Side-chain substitutions in a minibinder against an acyl-CoA thioester hydrolase

The target is an acyl-CoA thioester hydrolase from Alphaproteobacteria.

Target sequence: MDIPYLTPLPVDMLRRLGIPSDWNFGLADRVRFSELDALGHVNNAAYLSWFENVRLPYLAQARVTDYGPSAPRLVIAELGVRYLKEMLRGEVYVLTARTASYRNSSFQTDYAVFRITDSTAELTCSSRAAIVLRSRDGTGKLPIPDAAIAHFTRVDGATKET

Starting binder sequence: QARWSSKIIVLAAEFVRYYRYYKRRRAANGDDDDDDDDDDEDDELLDEALDDFLQKVRQDYDNYSDIDREELREVAVNFLQ

A model of the two together, with the target as the first chain:
Amino acid sequence: MDIPYLTPLPVDMLRRLGIPSDWNFGLADRVRFSELDALGHVNNAAYLSWFENVRLPYLAQARVTDYGPSAPRLVIAELGVRYLKEMLRGEVYVLTARTASYRNSSFQTDYAVFRITDSTAELTCSSRAAIVLRSRDGTGKLPIPDAAIAHFTRVDGATKET
Amino acid sequence: QARWSSKIIVLAAEFVRYYRYYKRRRAANGDDDDDDDDDDEDDELLDEALDDFLQKVRQDYDNYSDIDREELREVAVNFLQ
């Protein structure tokens, strides 16, 4: 199977790779030598860079921002990571993202890393980030755009927090 | 509507992280002009780092040889502000 890297995968490709239907946004990549620790496993800090790599295009597709000159600031208020399985040089993986819940100016995004072997997907790492939209000058919170709320609910099944 | 492709956004984020490392490595190697650098020297360093980054990305991704350098630079500058 020919998997394009660093570009959103078609949803039907996510399913053919064995990624659960909970996830409708994903990017493929391959573990690089520079991402390894001294023991030959992916450095824990490298996963944070991977989550940024999938977060940025996800937020654009979800219509949170276009990263233009008047775009809001996106602040990570909280980040949790669960390291489930170690990964090695050259392994192919898919990074996934979705929004689980939202408030007026903040939302909780889930991320996952799926190692791909012979068109099967194995969860190796998961994460959740709390993201706050702030004005460009950083002085106040901004509401989530209506288009983004529509994407969160219609595509990702997100719920409004109480 | 997305202003830039997801591929360019991802590569720009990677480049911004690389550029910050590149600046620190230059300072640590004894070329320590941080105290009076003007904007022209920062632009030259950015372009040097971008060219080096793109050479490394091509080693990792054969099918990314057609990356639009100037578009990537534009997105990276936007992220650095």
């Amino acid at each position: 199977m020919d998997i394009p890297y660093l570009t959103p995968l078609p949803v039907d490709m996510l399913r053919r790779l064995g990624i659960p239907s909970d996830w409708n946004f994903g990017l493929a990549d391959r573990v690089r030598f520079s991402e390894l620790d001294a023991l030959g496993h992916v450095n824990n800090a490298a996963y944070l860079s991977w989550f940024e790599n999938v977060r940025l295009p996800y937020l654009a597709q979800a219509r949170v921002t276009d990263y233009g000159p008047s775009a809001p600031r996106l602040v990570i208020a909280e980040l949790g990571v669960r390291y489930l399985k170690e990964m090695l040089r050259g392994e192919v993986y898919v990074l996934t993202a979705r929004t689980a819940s939202y408030r007026n100016s903040s939302f909780q995004t889930d991320y996952a890393v799926f190692r791909i072997t012979d068109s099967t997907a194995e969860l190796t790492c998961s994460s959740r980030a709390a993201i706050v939209l702030r004005s460009r000058d950083g002085t106040g919170k901004l509401p989530i755009p209506d288009a983004a709320i529509a994407h969160f609910t219609r595509v990702d099944g997100a719920t409004k927090e109480t | 509507q997305a202003r830039w492709s997801s591929k360019i956004i991802v590569l720009a984020a990677e480049f911004v992280r690389y550029y910050r490392y590149y600046k620190r490595r230059r300072a640590a190697n004894g070329d320590d002009d941080d105290d009076d650098d003007d904007d022209d020297e920062d632009d030259e360093l950015l372009d040097e780092a971008l060219d080096d980054f793109l050479q490394k990305v091509r080693q990792d991704y054969d099918n990314y040889s057609d990356i639009d350098r100037e578009e990537l630079r534009e997105v990276a500058v936007n992220f650095l502000q």

All structures and outcomes described here come from computational prediction, and none from measurement.

(1) The first mutant carries S6A, in helix 1 of the binder, where the serine rests against target P8 and P57. The substitution is predicted to improve affinity. Alanine keeps both contacts, and its methyl group probably suits the nonpolar proline rings better than a hydroxyl does, while also favoring the helix. This mutant becomes the parent sequence, the best design so far, against which the next is compared.

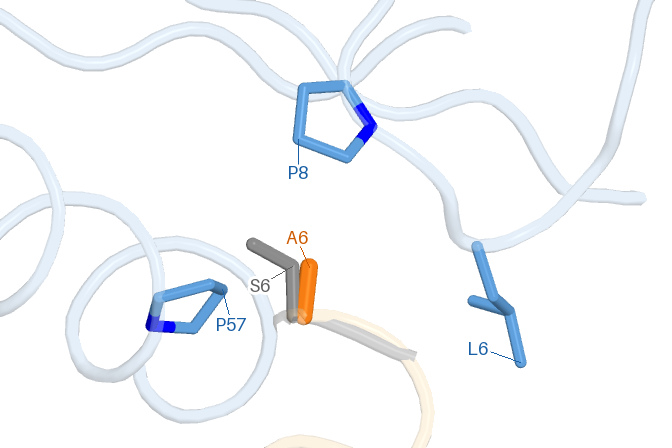
S6A beside target L6, P8 and P57, with the old side chain gray, the new one orange and target residues blue. The close-ups each come from a single predicted structure, whose polar contacts are dashed; the text follows the consensus of the predictions, so the two can differ.

(2) R17K+Y61F alters two polar contacts. Binder R17, in helix 1, lies against target S49, forms a salt bridge with E52 and hydrogen-bonds to N53; binder Y61, in a loop, packs against and hydrogen-bonds to target R32. Following these substitutions, predicted binding is greatly reduced, and no reliable complex is modelled. Lysine lacks arginine's branched hydrogen-bonding group and phenylalanine lacks the hydroxyl, so either loss could be responsible.

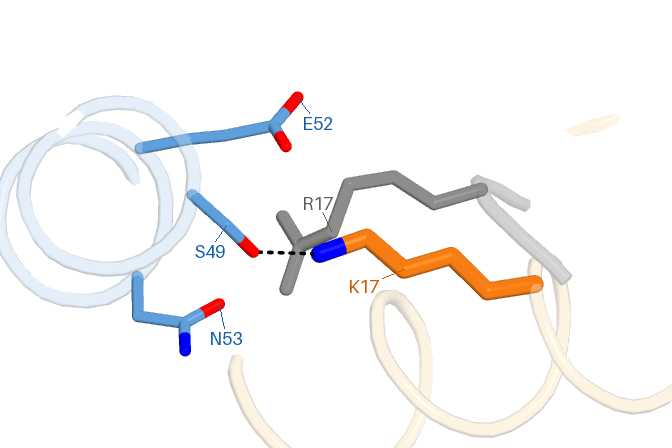
R17K with target S49, E52 and N53.

(3) K23R replaces a helix 1 lysine that has no persistent contact with the target. It is computed to be roughly neutral for binding. The arginine also stays clear of the target and preserves the charge. The parent sequence is retained.

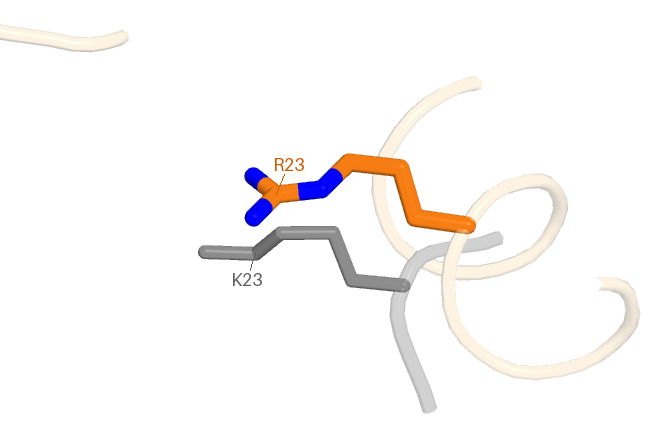
K23R, with no target residue near enough to be drawn.

(4) R3P falls in the binder's N-terminal loop, where the arginine touches target D66 and G68 and forms a salt bridge with D66. Predicted affinity stays about as it is. Proline makes no lasting contact, which suggests that this salt bridge contributes little. The substitution is not adopted.

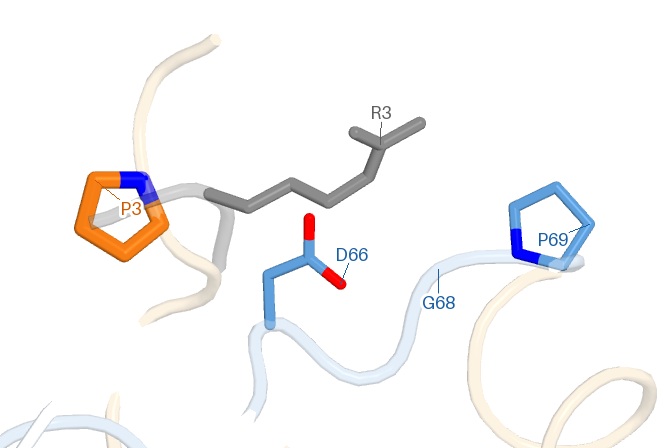
R3P near target D66, G68 and P69.

(5) R17S changes, this time alone, the arginine that engages target S49, E52 and N53. Modelled binding is sharply reduced. Serine only grazes E52, and a new contact between binder E14 and target N53 does not compensate. A short, uncharged side chain apparently cannot replace the arginine's polar network.

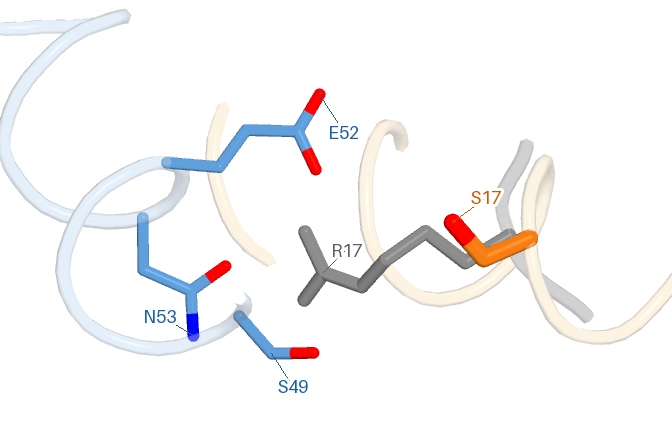
R17S with target S49, E52 and N53.

(6) E14M replaces a helix 1 glutamate that forms a salt bridge with target R32. It is predicted to be favorable for binding. Methionine packs against target L6, binder Y61 gains contacts with L6 and D29, and binder V10 exchanges target N53 for L27. In the starting model the glutamate lies near target D29, so relief of charge repulsion, together with better nonpolar packing, may outweigh the lost salt bridge. E14M joins the parent sequence.

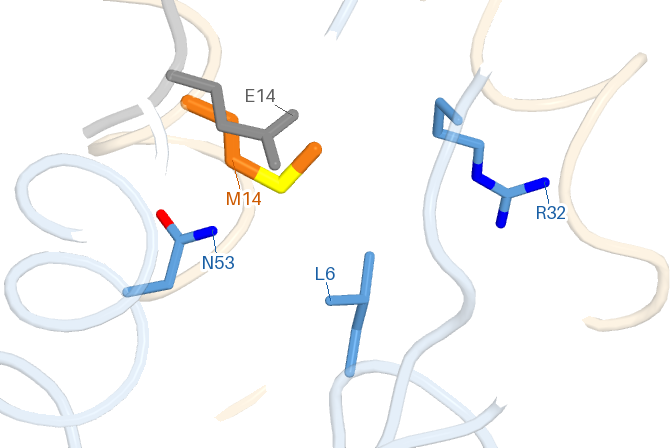
E14M among target L6, R32 and N53.

(7) I9F enlarges a helix 1 residue that sits against target L56, P57 and Y67. The substitution is predicted to weaken affinity severely. Phenylalanine keeps these neighbors and reaches A60, while binder R3 loses target G68. The contacts alone do not explain so large a decline, although the ring may be too bulky to seat well here.

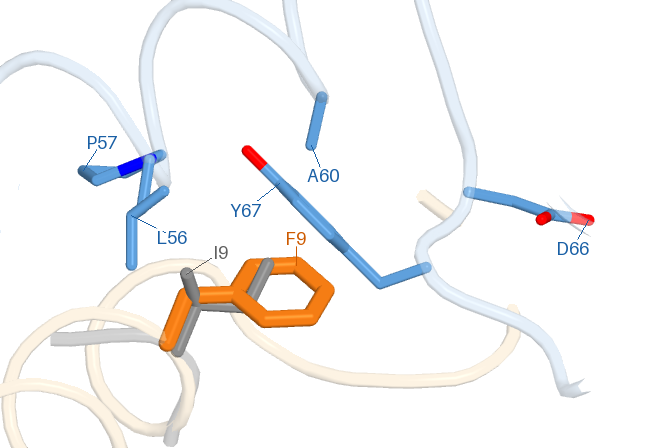
I9F with target L56, P57, A60, D66 and Y67.

(8) K7P+Y18K changes two helix 1 residues: binder K7 only brushes target L6, and Y18 makes no sustained contact. With this pair, predicted binding is enhanced. The proline packs against target T7, whereas K18 stays off the interface. Binder V10 regains target N53, and binder L11 contacts target L6 as M14 loses it. Proline is often tolerated at the start of a helix and may steady this one, but the two effects cannot be separated. Both substitutions enter the parent sequence.

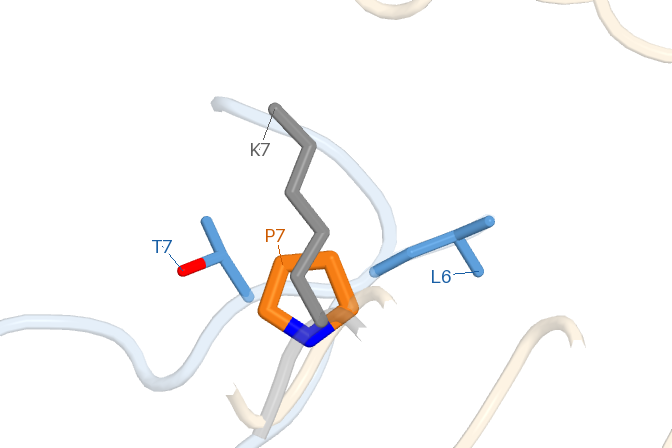
K7P beside target L6 and T7.

(9) K23R+Y64L combines the earlier change away from the interface with one in a binder loop, where Y64 packs against target Y5 and L6 and hydrogen-bonds to the Y5 backbone. The pair is strongly unfavorable for predicted binding, and no dependable pose emerges. Since K23R alone was about neutral in an earlier parent, Y64L is the likely cause. Leucine offers neither the aromatic ring nor the hydroxyl.

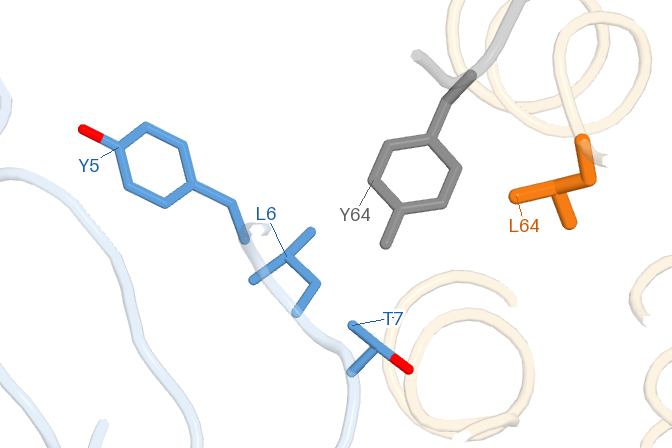
Y64L overlaid on the parent's pose, with target Y5, L6 and T7.

(10) A2L lengthens a residue of the N-terminal loop that has no regular contact with the target. It leaves computed affinity essentially unchanged. Leucine does reach target A60, but a contact made from a probably mobile terminus seems to be worth little. The parent sequence keeps its alanine.

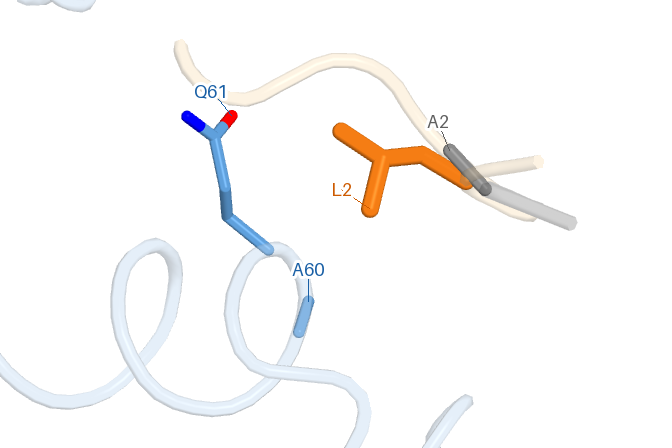
A2L near target A60 and Q61.

(11) R17V places a small, branched residue where arginine meets target S49, E52 and N53. Predicted binding falls steeply, and the binder cannot be placed with confidence. Valine can form neither the salt bridge nor the side-chain hydrogen bond, so the result agrees with that for serine.

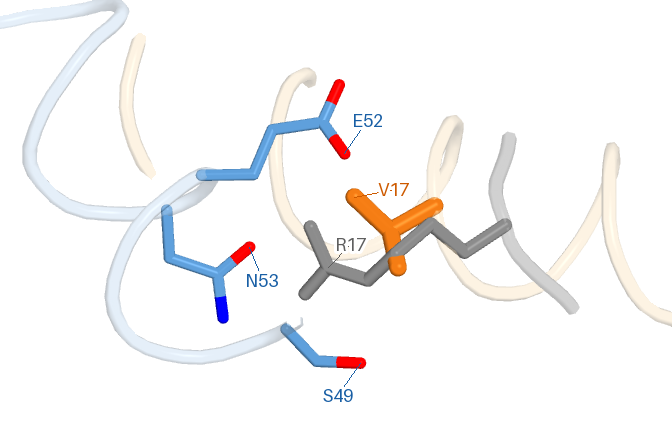
R17V with target S49, E52 and N53.

(12) L72V shortens a helix 3 residue that does not consistently touch the target. It is approximately neutral for modelled binding. Valine likewise makes no contact; elsewhere, binder R3 picks up target D66 and binder L11 loses target L6, with no evident net effect. The substitution is not carried forward.

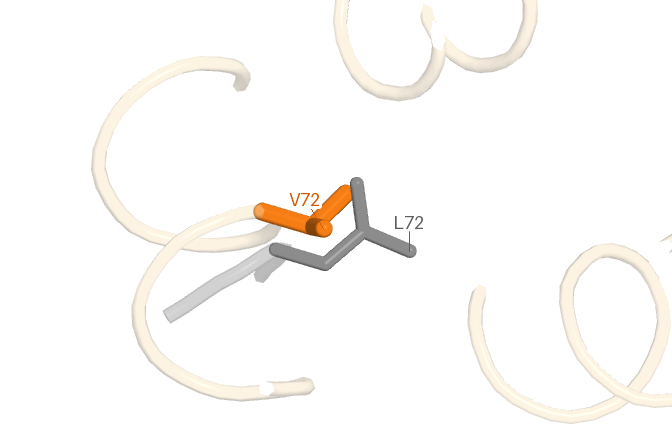
L72V, with no target residue within drawing range.

(13) Y64M replaces, on its own, the tyrosine that lies against target Y5 and L6 and bonds to the Y5 backbone. It is predicted to weaken affinity greatly, and yields no trustworthy complex. Methionine is long and hydrophobic, but like leucine it lacks the ring and hydroxyl, so nonpolar bulk appears insufficient here.

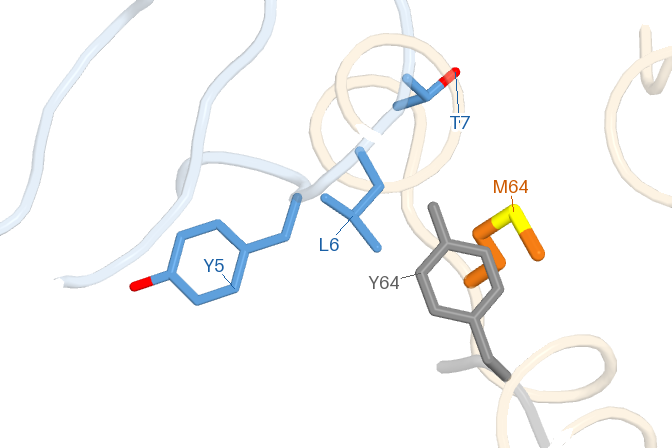
Y64M superimposed on the parent's pose, with target Y5, L6 and T7.

(14) R3K+V10D alters the loop arginine, which now touches target G68, and a helix 1 valine nestled among target L6, N53 and P57. Following these substitutions, computed binding is drastically reduced and the pose is uncertain. Position 3 previously tolerated proline, so suspicion falls on V10D, which would bury a charge against largely nonpolar neighbors. It is not tested alone, however.

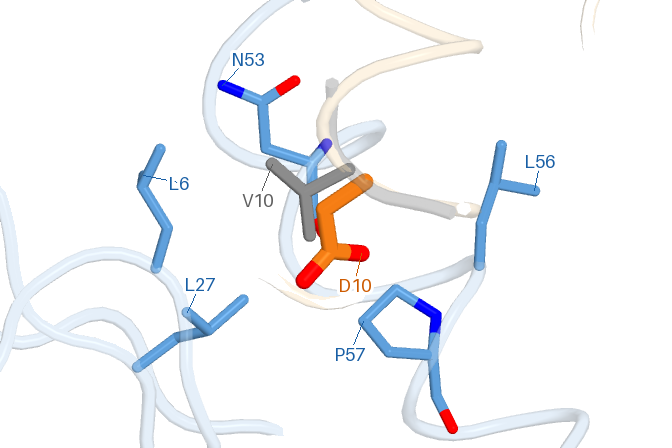
V10D laid onto the parent's pose, with target L6, L27, N53, L56 and P57.

(15) Y61V replaces a loop tyrosine that now packs against target Y5, L6, D29 and R32 and hydrogen-bonds to D29 and R32. It is predicted to be unfavorable for binding, though less so than the substitutions for Y64. Valine retains only Y5. Binder A6 regains target P57, but binder I9 loses target Y67, and binder Y64 loses its bond to the Y5 backbone. The tyrosine therefore seems both to bridge nonpolar and charged target residues and to help position Y64.

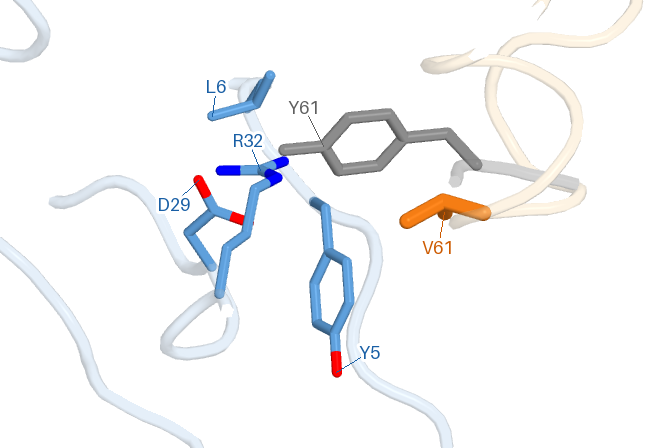
Y61V with target Y5, L6, D29 and R32.

(16) A6H+Y64A changes the binder alanine beside target P8 and the tyrosine that holds target Y5 and L6. The pair is expected to weaken affinity severely, with no credible placement of the binder. Removal of Y64 could suffice, given the other results at that position. Histidine may also crowd P8, but its share is unknown.

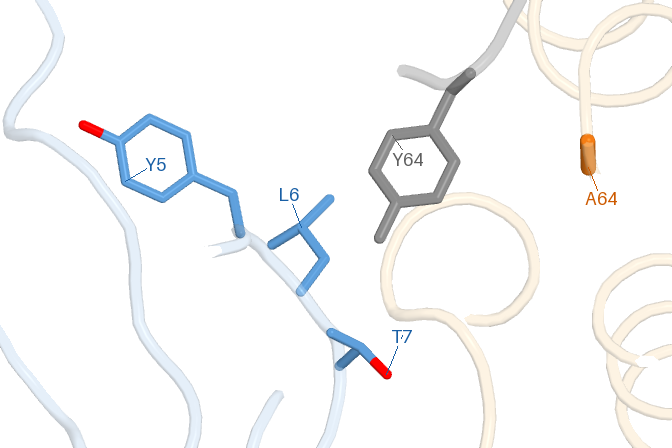
Y64A overlaid on the parent's pose, with target Y5, L6 and T7.

(17) I9V+R17N shortens two helix 1 residues, the isoleucine against target L56, P57 and Y67 and the arginine against S49, E52 and N53. Predicted binding is again greatly reduced, and the model settles on no clear pose. Asparagine is polar but lacks arginine's reach and charge, which could account for the decline. The effect of I9V itself remains unresolved.

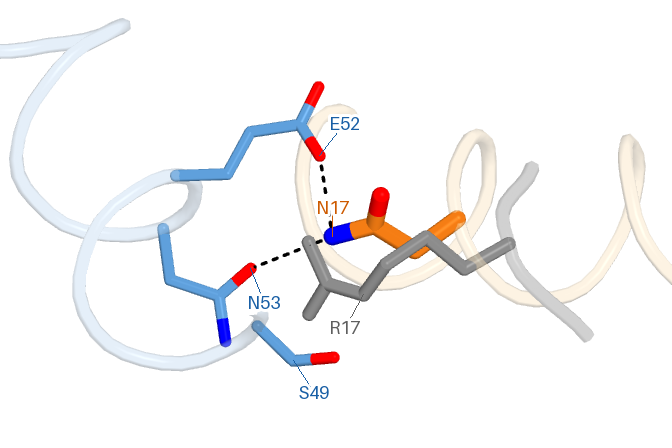
R17N with target S49, E52 and N53.

The best design overall is mutant 8, which carries S6A+K7P+E14M+Y18K. It is predicted to bind far better than the starting design, and its interface is modelled with confidence.

Final binder sequence: QARWSAPIIVLAAMFVRKYRYYKRRRAANGDDDDDDDDDDEDDELLDEALDDFLQKVRQDYDNYSDIDREELREVAVNFLQ

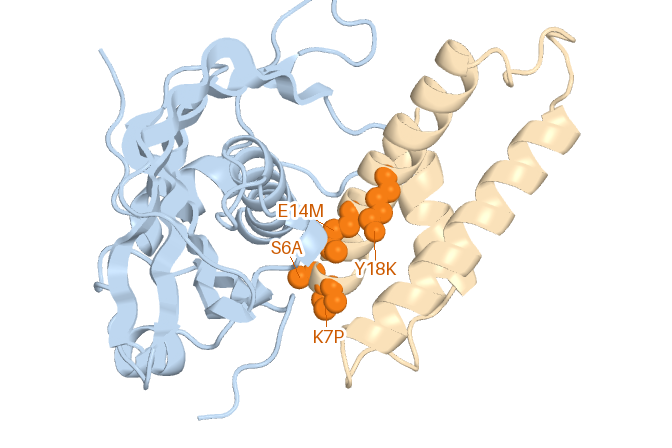
The whole final complex, with the target pale blue, the binder pale orange and side chains that differ from the start shown as orange spheres.

The predictions favor a nonpolar face on binder helix 1, flanked by specific polar contacts. That face has a small alanine at position 6 against target P8, isoleucine at 9 against L56, P57 and Y67, and valine at 10 against L6, N53 and P57. Arginine is preferred at 17, where it engages target E52 and N53, and tyrosines at 61 and 64, where they pack against target Y5 and L6 and hydrogen-bond to D29, R32 and the Y5 backbone. Methionine is favored over glutamate at 14, although it keeps no steady contact in the final model, and proline at 7 is supported only together with lysine at 18. Binder W4, N78 and F79 meet target Y67, and L11 meets L6, but these positions are untested.

The changes to avoid, by the same predictions, are replacement of R17 or either tyrosine, phenylalanine at 9 and, probably, a negative charge at 10. The substitutions tried alone at binder positions 2, 3, 23 and 72 make little difference.